# Tuning a nanobody against a ThiS family protein

The target is a ThiS family protein from Planctomycetaceae, or possibly one domain of it.

Target sequence: MPIHVELFGIPRQRAGVKELDVTAGDLQSLLLAIGRELPQLLDVCLDHDGRLKSGYLANINGRAFVTAAETPLTDGDNVLILSADAGG

Starting nanobody: EVQLVESGGGVVQPGGSLRLSCAASGFTISNYFMYWYRQAAGIERELIAAIFDGNMTFYVDSVKGRFTISRDNSENTMYLQMNSLRAEDTGLYYCARSEAQRYGRDYIYEVDSWGQGTLVTVSS

Modelled complex:
Amino acid sequence: MPIHVELFGIPRQRAGVKELDVTAGDLQSLLLAIGRELPQLLDVCLDHDGRLKSGYLANINGRAFVTAAETPLTDGDNVLILSADAGG
Amino acid sequence: EVQLVESGGGVVQPGGSLRLSCAASGFTISNYFMYWYRQAAGIERELIAAIFDGNMTFYVDSVKGRFTISRDNSENTMYLQMNSLRAEDTGLYYCARSEAQRYGRDYIYEVDSWGQGTLVTVSS
Repeated sequence: MPIHVELFGIPRQRAGVKELDVTAGDLQSLLLAIGRELPQLLDVCLDHDGRLKSGYLANINGRAFVTAAETPLTDGDNVLILSADAGG
Repeated sequence: EVQLVESGGGVVQPGGSLRLSCAASGFTISNYFMYWYRQAAGIERELIAAIFDGNMTFYVDSVKGRFTISRDNSENTMYLQMNSLRAEDTGLYYCARSEAQRYGRDYIYEVDSWGQGTLVTVSS
């Protein structure tokens, strides 16, 4: 089973899709795969090294917000990629 | 001792509004990421809203535009204003916090404290 990725905020706007499925074993591999599938996100919320740019977060299974590249992922995980909205 | 106490739940008709409160003690809420979760019967607790540094916010699609997370630092209290309530919003609502754990140049923000929950029932 792949990783289910949901995009919110600027990532969603720039990607033009709300979600995608990706195979990856950690956050860095996931972000690299997203950058290949959705290159319009490169230099916006993703860099070319599989890292989130400043101002963006990943959430793993609704339980943890992370930026750490080596965060492990398991098939069936649900990952949110988001930009925080200003002024809540 | 860290405590989070939710209040404001109740029974409301569809289309109605409620405001939930999360009173915090033992820490200063402006120093932490804070969250609202909900749990409907038979499903896992789900994240619905978060408030970050500088009052930056996040909402899942099912509540965006209807719910507003906020905090009052002088009262050390977080709020969830819930408008246009629907039957599927019925559940137990929890507030939560996380502390940043440094990991090299990066951070991990796992929930480390939970409230006891306040029940919201949306029914005719």

The site is mostly β-strand, taking in target Phe8, Leu57, Leu80, Leu82 and the stretch from Arg63 to Val66. Around these lie target Arg12, in a helix, and loop residues including Arg51, Thr67, Ala68 and Asp85. The nanobody meets this surface with its three binding loops, CDR1 to CDR3, and part of its framework. Numbering runs sequentially along each chain and follows no antibody scheme.

All structures and binding outcomes here are computer predictions, not measurements. Each mutant is made from and compared with the reference, the best design so far, which is initially the starting nanobody. Swaps are always in the binder.

## 1. Tyr109His

Tyr109, in CDR3, rests against target Phe65 and shares a backbone hydrogen bond with it. With histidine here, the mutant scores below the reference and is set aside. The model cannot place it reliably, so any reason is tentative: in this particular background, the tyrosine may help seat the loop.

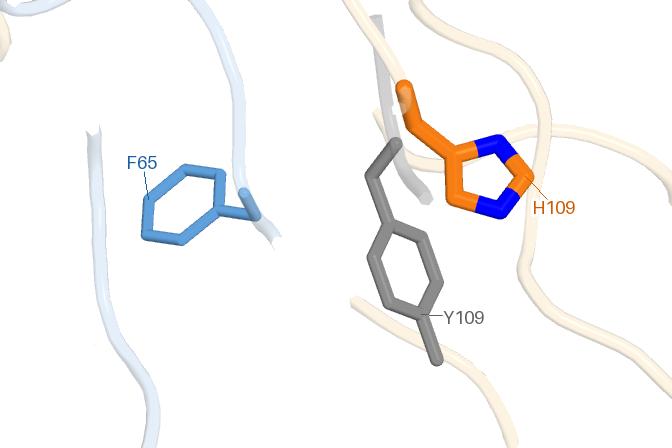
Tyr109His beside target Phe65, with the old side chain in gray, the new one in orange and the target in blue. Only one of the repeated predictions is pictured each time, with dashes for its possible hydrogen bonds; the text goes by what most predictions agree on, which may be fewer bonds.

## 2. Ile108Val

Ile108, also in CDR3, touches target Val66. Trimming it by one carbon is predicted to be neutral, and the reference stays. Valine still reaches Val66, which may be why little changes, although binder Ala50 and Tyr103 lose touch with target Phe65 and Glu70, respectively.

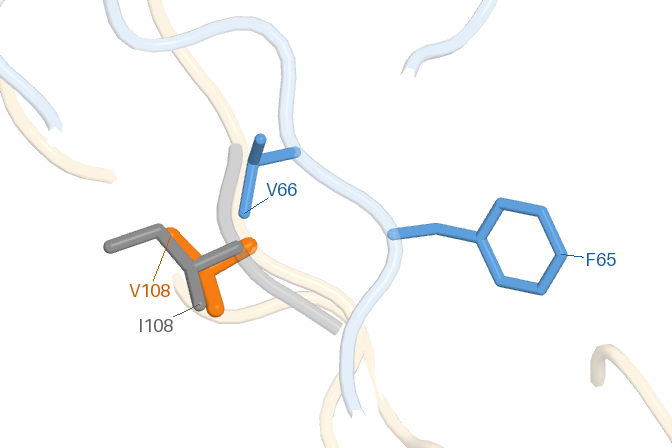
Ile108Val with target Phe65 and Val66.

## 3. Phe33Trp, Ile108Val and Tyr109His

The two preceding swaps, facing target Val66 and Phe65, are combined with one at Phe33, a CDR1 residue with no stable target contact. This mutant scores far above the reference and replaces it, carrying all three swaps forward.

Trp33 lies against target Leu57 and Phe65. Val108 keeps the Val66 contact, while His109 keeps the backbone bond to Phe65 without tyrosine's packing. The larger ring at 33 plausibly reaches hydrophobic surface that phenylalanine misses, but this mutant alone cannot assign the credit.

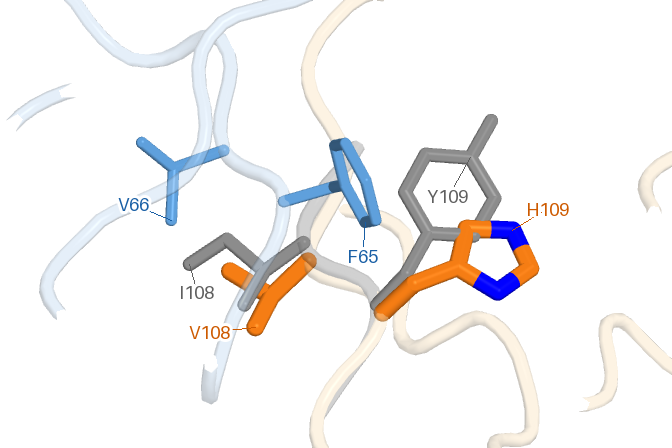
Tyr109His and Ile108Val with target Phe65 and Val66.

## 4. Asn55Tyr

Asn55, in CDR2, only grazes target Asp85, Ala86 and Gly88. The tyrosine mutant is predicted to bind much more weakly and is dropped. No dependable complex emerges. A bulky ring may fit poorly beside this target loop, though such light contacts do not explain so large an effect.

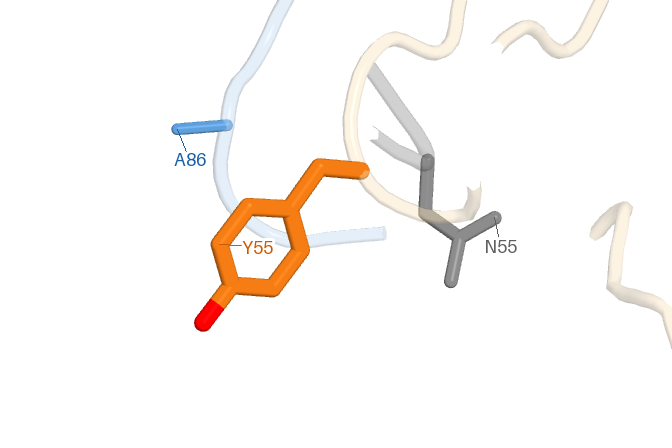
Asn55Tyr near target Ala86, overlaid on the reference pose.

## 5. Asp106Trp, His109Leu and Val111Tyr

In CDR3, Asp106 forms a salt bridge with target Arg51, hydrogen-bonds to Thr67 and touches Ala68. Binder His109 and Val111 pair with the backbones of target Phe65 and Arg63. Together, the swaps are predicted to be very harmful, and none is kept. The binding mode is uncertain. Losing the charge pair is one possible cause, but the three effects cannot be separated.

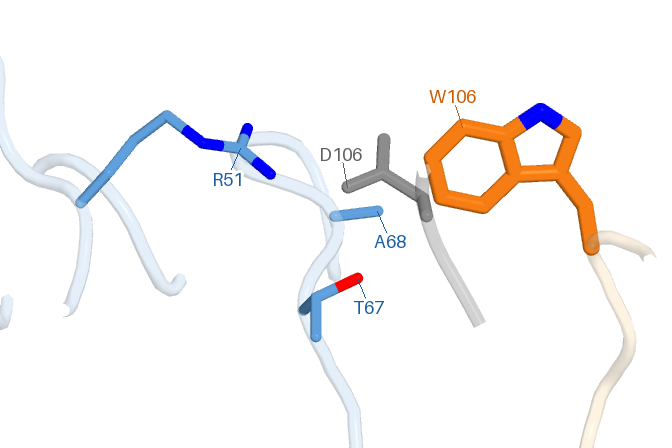
Asp106Trp on the reference pose, with target Arg51, Thr67 and Ala68.

## 6. Phe52Pro

Phe52, in CDR2, nestles against target Leu57, Phe65 and Ala84. By the model, the proline mutant is far less likely to bind, so the reference stands. It has no convincing placement on the target. Proline removes the aromatic ring and constrains the backbone, and either change could disturb this hydrophobic cluster.

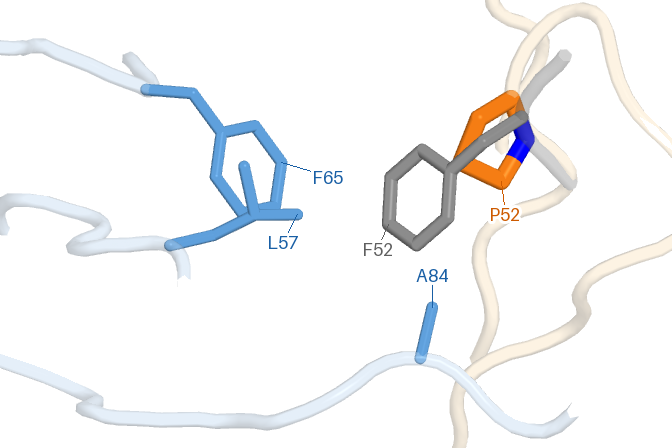
Phe52Pro on the reference pose, with target Leu57, Phe65 and Ala84.

## 7. Thr57Arg, Tyr59Pro and Glu110Leu

In CDR2, Thr57 makes a backbone hydrogen bond with target Asp85, and Tyr59 brushes target Phe8. In CDR3, Glu110 leans on target Ala64. The mutant scores far below the reference and is discarded. Its pose is unresolved. Proline lacks a backbone NH and could distort the strand carrying binder Phe58, but the other swaps may matter as much.

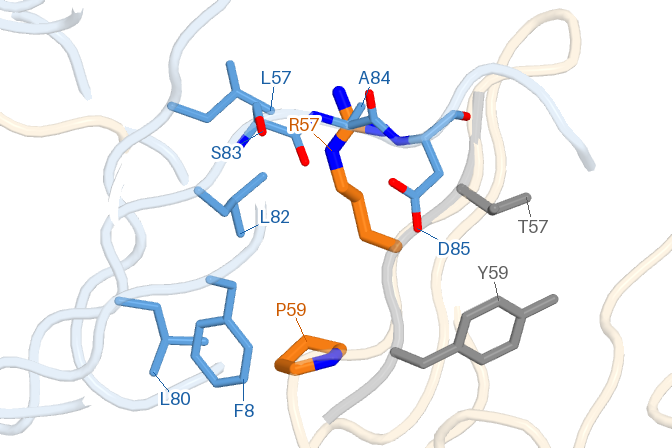
Thr57Arg and Tyr59Pro on the reference pose, near target residues including Phe8, Leu82 and Asp85.

## 8. Phe52Tyr, Tyr107Arg and Glu110Asp

Phe52 meets target Leu57, Phe65 and Ala84, and Glu110 meets target Ala64. Tyr107, in CDR3, lies against target Thr67 and hydrogen-bonds to it through its backbone. Predicted binding is much weaker, and the reference is unchanged. The model offers no trustworthy complex. A hydroxyl in a hydrophobic cluster or a positive charge near target Arg51 might be costly, but neither is tested alone.

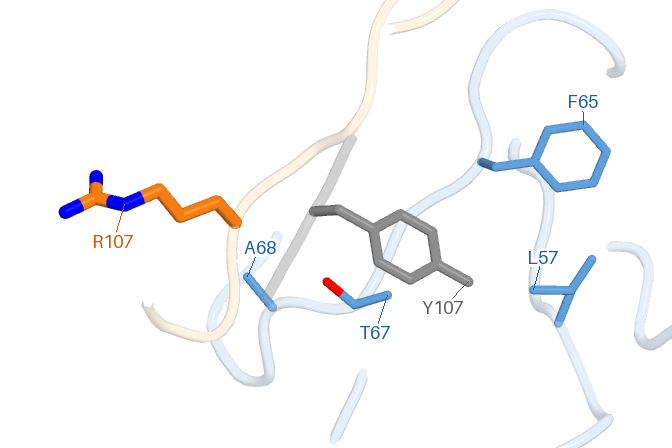
Tyr107Arg with target Leu57, Phe65, Thr67 and Ala68.

## 9. Asp106Glu

Asp106 engages target Arg51, Thr67 and Ala68, and glutamate offers the same charge on a chain one carbon longer. The swap is predicted to be strongly deleterious and is not kept.

Glu106 retains those contacts and adds a hydrogen bond to the Ala68 backbone. However, binder Tyr107 loses its backbone-to-backbone bond with target Thr67. Accommodating the longer acid may pull the neighboring backbone out of line, so even a conservative swap calls for a look at adjacent residues.

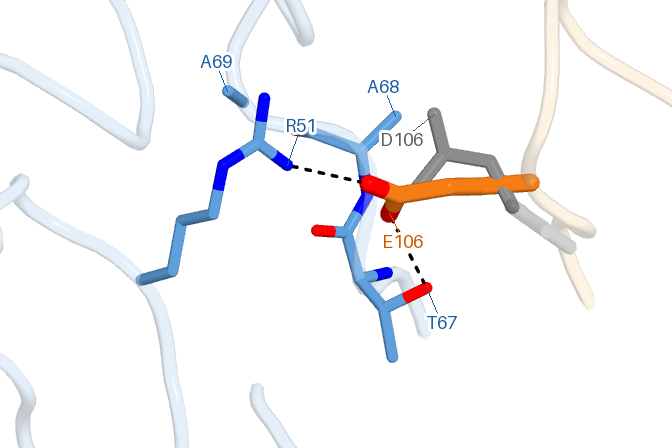
Asp106Glu with target Arg51, Thr67, Ala68 and Ala69.

## 10. Tyr35Met, Asn55Leu and Val111Gln

Tyr35, in CDR1, presses on target Phe65. Asn55 skims the target loop around Ala86, and Val111 bonds to the backbone of target Arg63. This combination scores far below the reference and is left behind. With no reliable structure, the cause stays open; removing a ring from beside Phe65 is only one candidate.

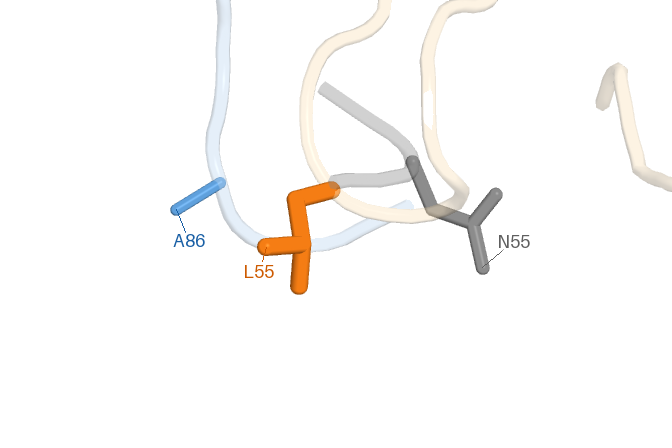
Asn55Leu near target Ala86, overlaid on the reference pose.

## 11. Tyr107Ser

Tyr107 rests on target Thr67 while its backbone makes two hydrogen bonds to that residue. The serine mutant is predicted to bind much more tightly and becomes the reference.

Both bonds survive without the ring. Binder positions 106 and 107 no longer press against Thr67, and framework Arg45 gains a backbone hydrogen bond to target Arg63. The useful part of residue 107 seems to be its backbone, and a small side chain may let the loop settle more easily.

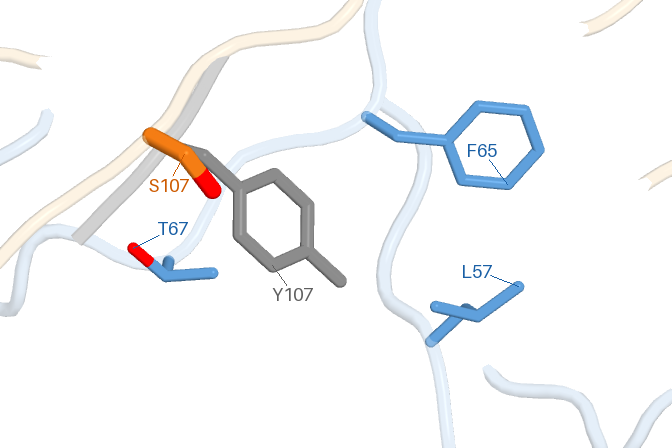
Tyr107Ser with target Leu57, Phe65 and Thr67.

## 12. Asn55Asp, Ala100Ser and Ser107Tyr

Asn55 now lightly touches target Asp85, Gly87 and Gly88. In CDR3, Ala100 has no lasting contact, and Ser107 bonds to target Thr67. The model rates this mutant far less likely to bind, so the reference holds.

Neither Asp55 nor Ser100 engages the target consistently, while Tyr107 again lies on Thr67. Given mutant 11, restoring tyrosine probably explains some of the loss, although the other swaps may contribute.

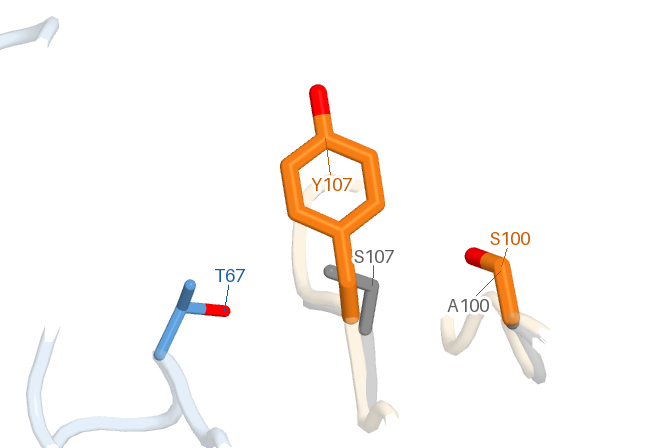
Ser107Tyr and Ala100Ser with target Thr67.

## 13. His109Trp

His109 holds target Phe65 through a backbone hydrogen bond. Tryptophan is predicted to be very harmful, and histidine stays. Trp109 keeps the bond and adds contacts with target Phe65 and Thr67, but binder Arg45 loses its bond to target Arg63. The larger ring may gain local contact at the expense of the overall fit.

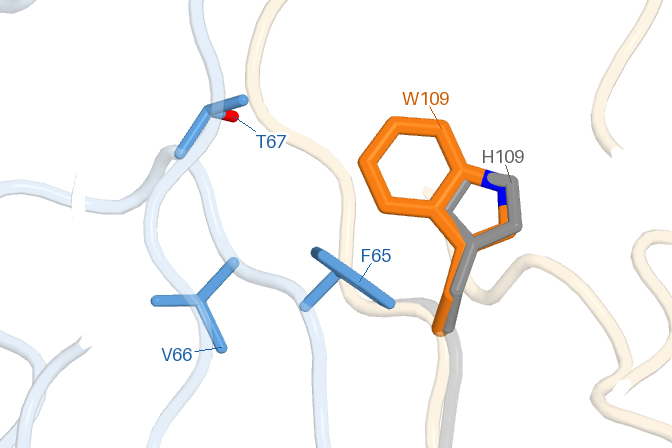
His109Trp with target Phe65, Val66 and Thr67.

## 14. Phe58Met

Phe58, in CDR2, covers a hydrophobic patch formed by target Phe8, Leu80 and Leu82. The methionine mutant scores far below the reference and is dropped. Of those three residues, Met58 reaches only Leu82. Binder Val60 and Asp61 pick up contacts with target Phe8, but these apparently cannot replace one broad, rigid ring spanning the patch.

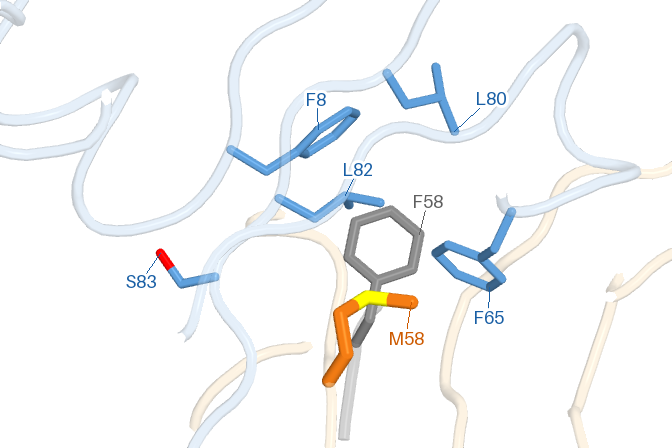
Phe58Met with target residues including Phe8, Leu80 and Leu82.

## 15. His109Tyr

His109, the backbone partner of target Phe65, returns to the starting tyrosine. The mutant is predicted to bind much more weakly, so histidine is retained. Tyr109 keeps the backbone bond and rests on Phe65, but other links disappear: binder Arg45 to target Arg63, binder Glu110 to target Ala64, and the salt bridge from binder Lys64 to target Asp85.

Mutant 1 shows the opposite preference. The backgrounds differ at positions 33, 107 and 108, so the best residue at 109 appears to depend on its surroundings. Perhaps Trp33, which also touches target Phe65, leaves less room for a large ring.

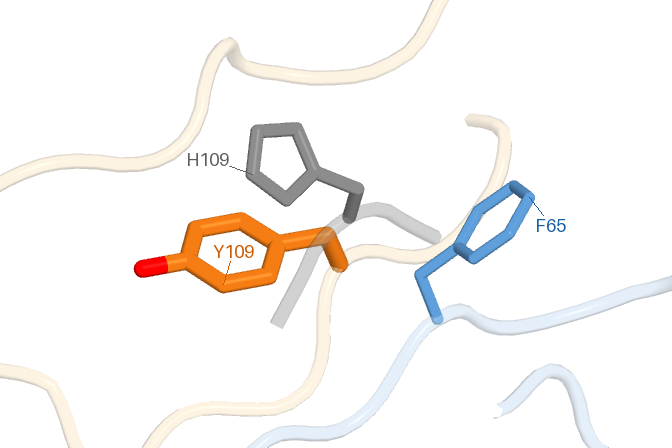
His109Tyr beside target Phe65.

## 16. Val108Ile

Val108 sits against target Val66, and this swap restores the starting isoleucine. It is predicted to be beneficial, and the mutant becomes the reference. Ile108 has the same partner, so the contacts do not explain the gain. The two residues are about level in mutant 2, suggesting that the extra carbon helps only in the altered setting.

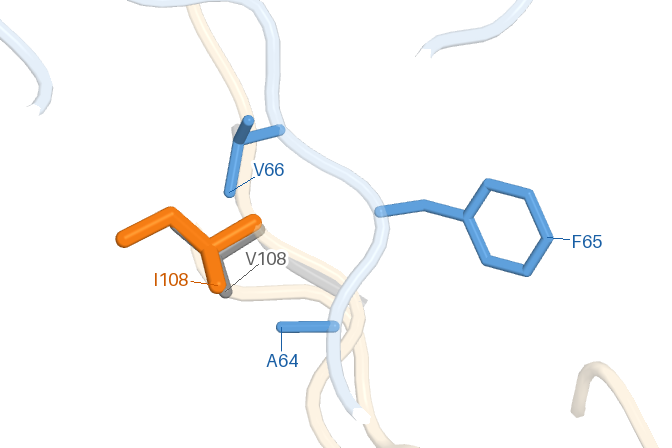
Val108Ile with target Ala64, Phe65 and Val66.

## 17. Asp106Ala

Asp106 pairs with target Arg51, hydrogen-bonds to Thr67 and touches Ala68, but also sits near the like charge of target Glu70. With alanine, the mutant scores far below the reference and is not kept. Ala106 retains only the Ala68 contact. The salt bridge and hydrogen bond therefore seem to outweigh any repulsion from Glu70.

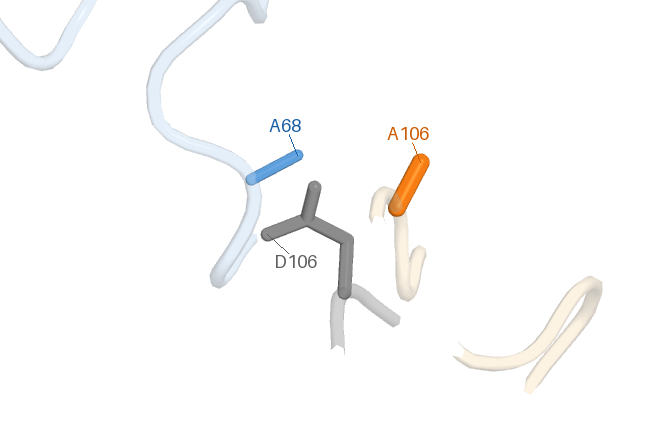
Asp106Ala near target Ala68, with the reference binder overlaid on the mutant's pose.

## 18. Trp33Phe

Trp33 spans target Leu57 and Phe65. Returning it to phenylalanine makes binding far less likely, by the model, and tryptophan stays. The mutant cannot be placed with confidence. This single swap isolates position 33 and supports the inference that tryptophan's longer reach contributes to the gain in mutant 3.

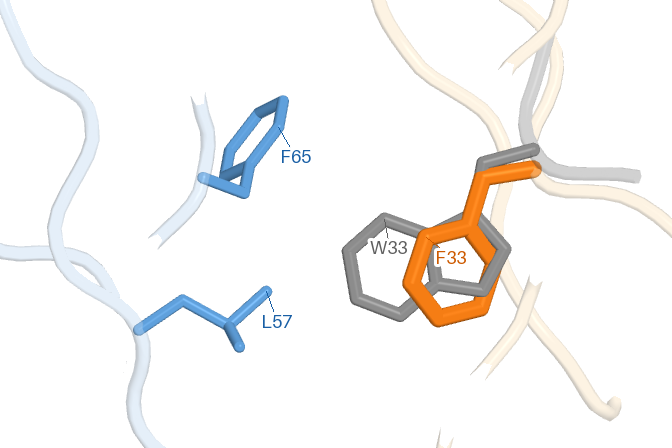
Trp33Phe with target Leu57 and Phe65.

## The resulting design

Mutant 16 is the best overall. It differs from the start by Phe33Trp, Tyr107Ser and Tyr109His, scores far above it, and has a confidently predicted interface.

Final sequence: EVQLVESGGGVVQPGGSLRLSCAASGFTISNYWMYWYRQAAGIERELIAAIFDGNMTFYVDSVKGRFTISRDNSENTMYLQMNSLRAEDTGLYYCARSEAQRYGRDSIHEVDSWGQGTLVTVSS

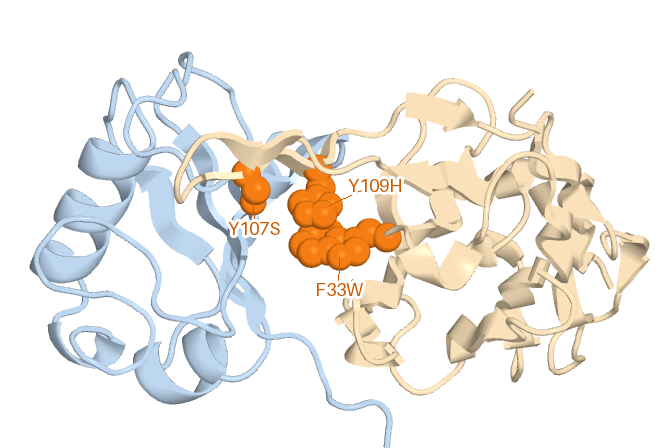
The whole final complex, with the target in pale blue, the binder in pale orange and the side chains that differ from the start as orange spheres.

## What this target wants from a binder

The predictions favor aromatic cover for two hydrophobic patches. Binder Trp33 and Phe52 meet target Leu57 and Phe65, with binder Tyr35 alongside, while binder Phe58 spans target Phe8, Leu80 and Leu82. Single swaps support the choices at 33, 52 and 58; position 35 is never varied alone.

They also favor a CDR3 that runs along the target like an added β-strand, with binder residues 107, 109 and 111 bonding to the backbones of target Thr67, Phe65 and Arg63. In the final setting, the preferred side chains are a small serine at 107, a branched isoleucine at 108 and a compact histidine at 109. At 106, aspartate offers both the charge and the length to suit target Arg51. Framework Asp61 and Lys64 add salt bridges to target Arg12 and Asp85, though their value is untested.

The predictions argue against shrinking the rings at 33 and 58, placing proline at 52 or tyrosine at 55, and lengthening or removing the acid at 106. With Trp33 present, they also disfavor large aromatic rings at 107 and 109, even where those rings touch more of the target.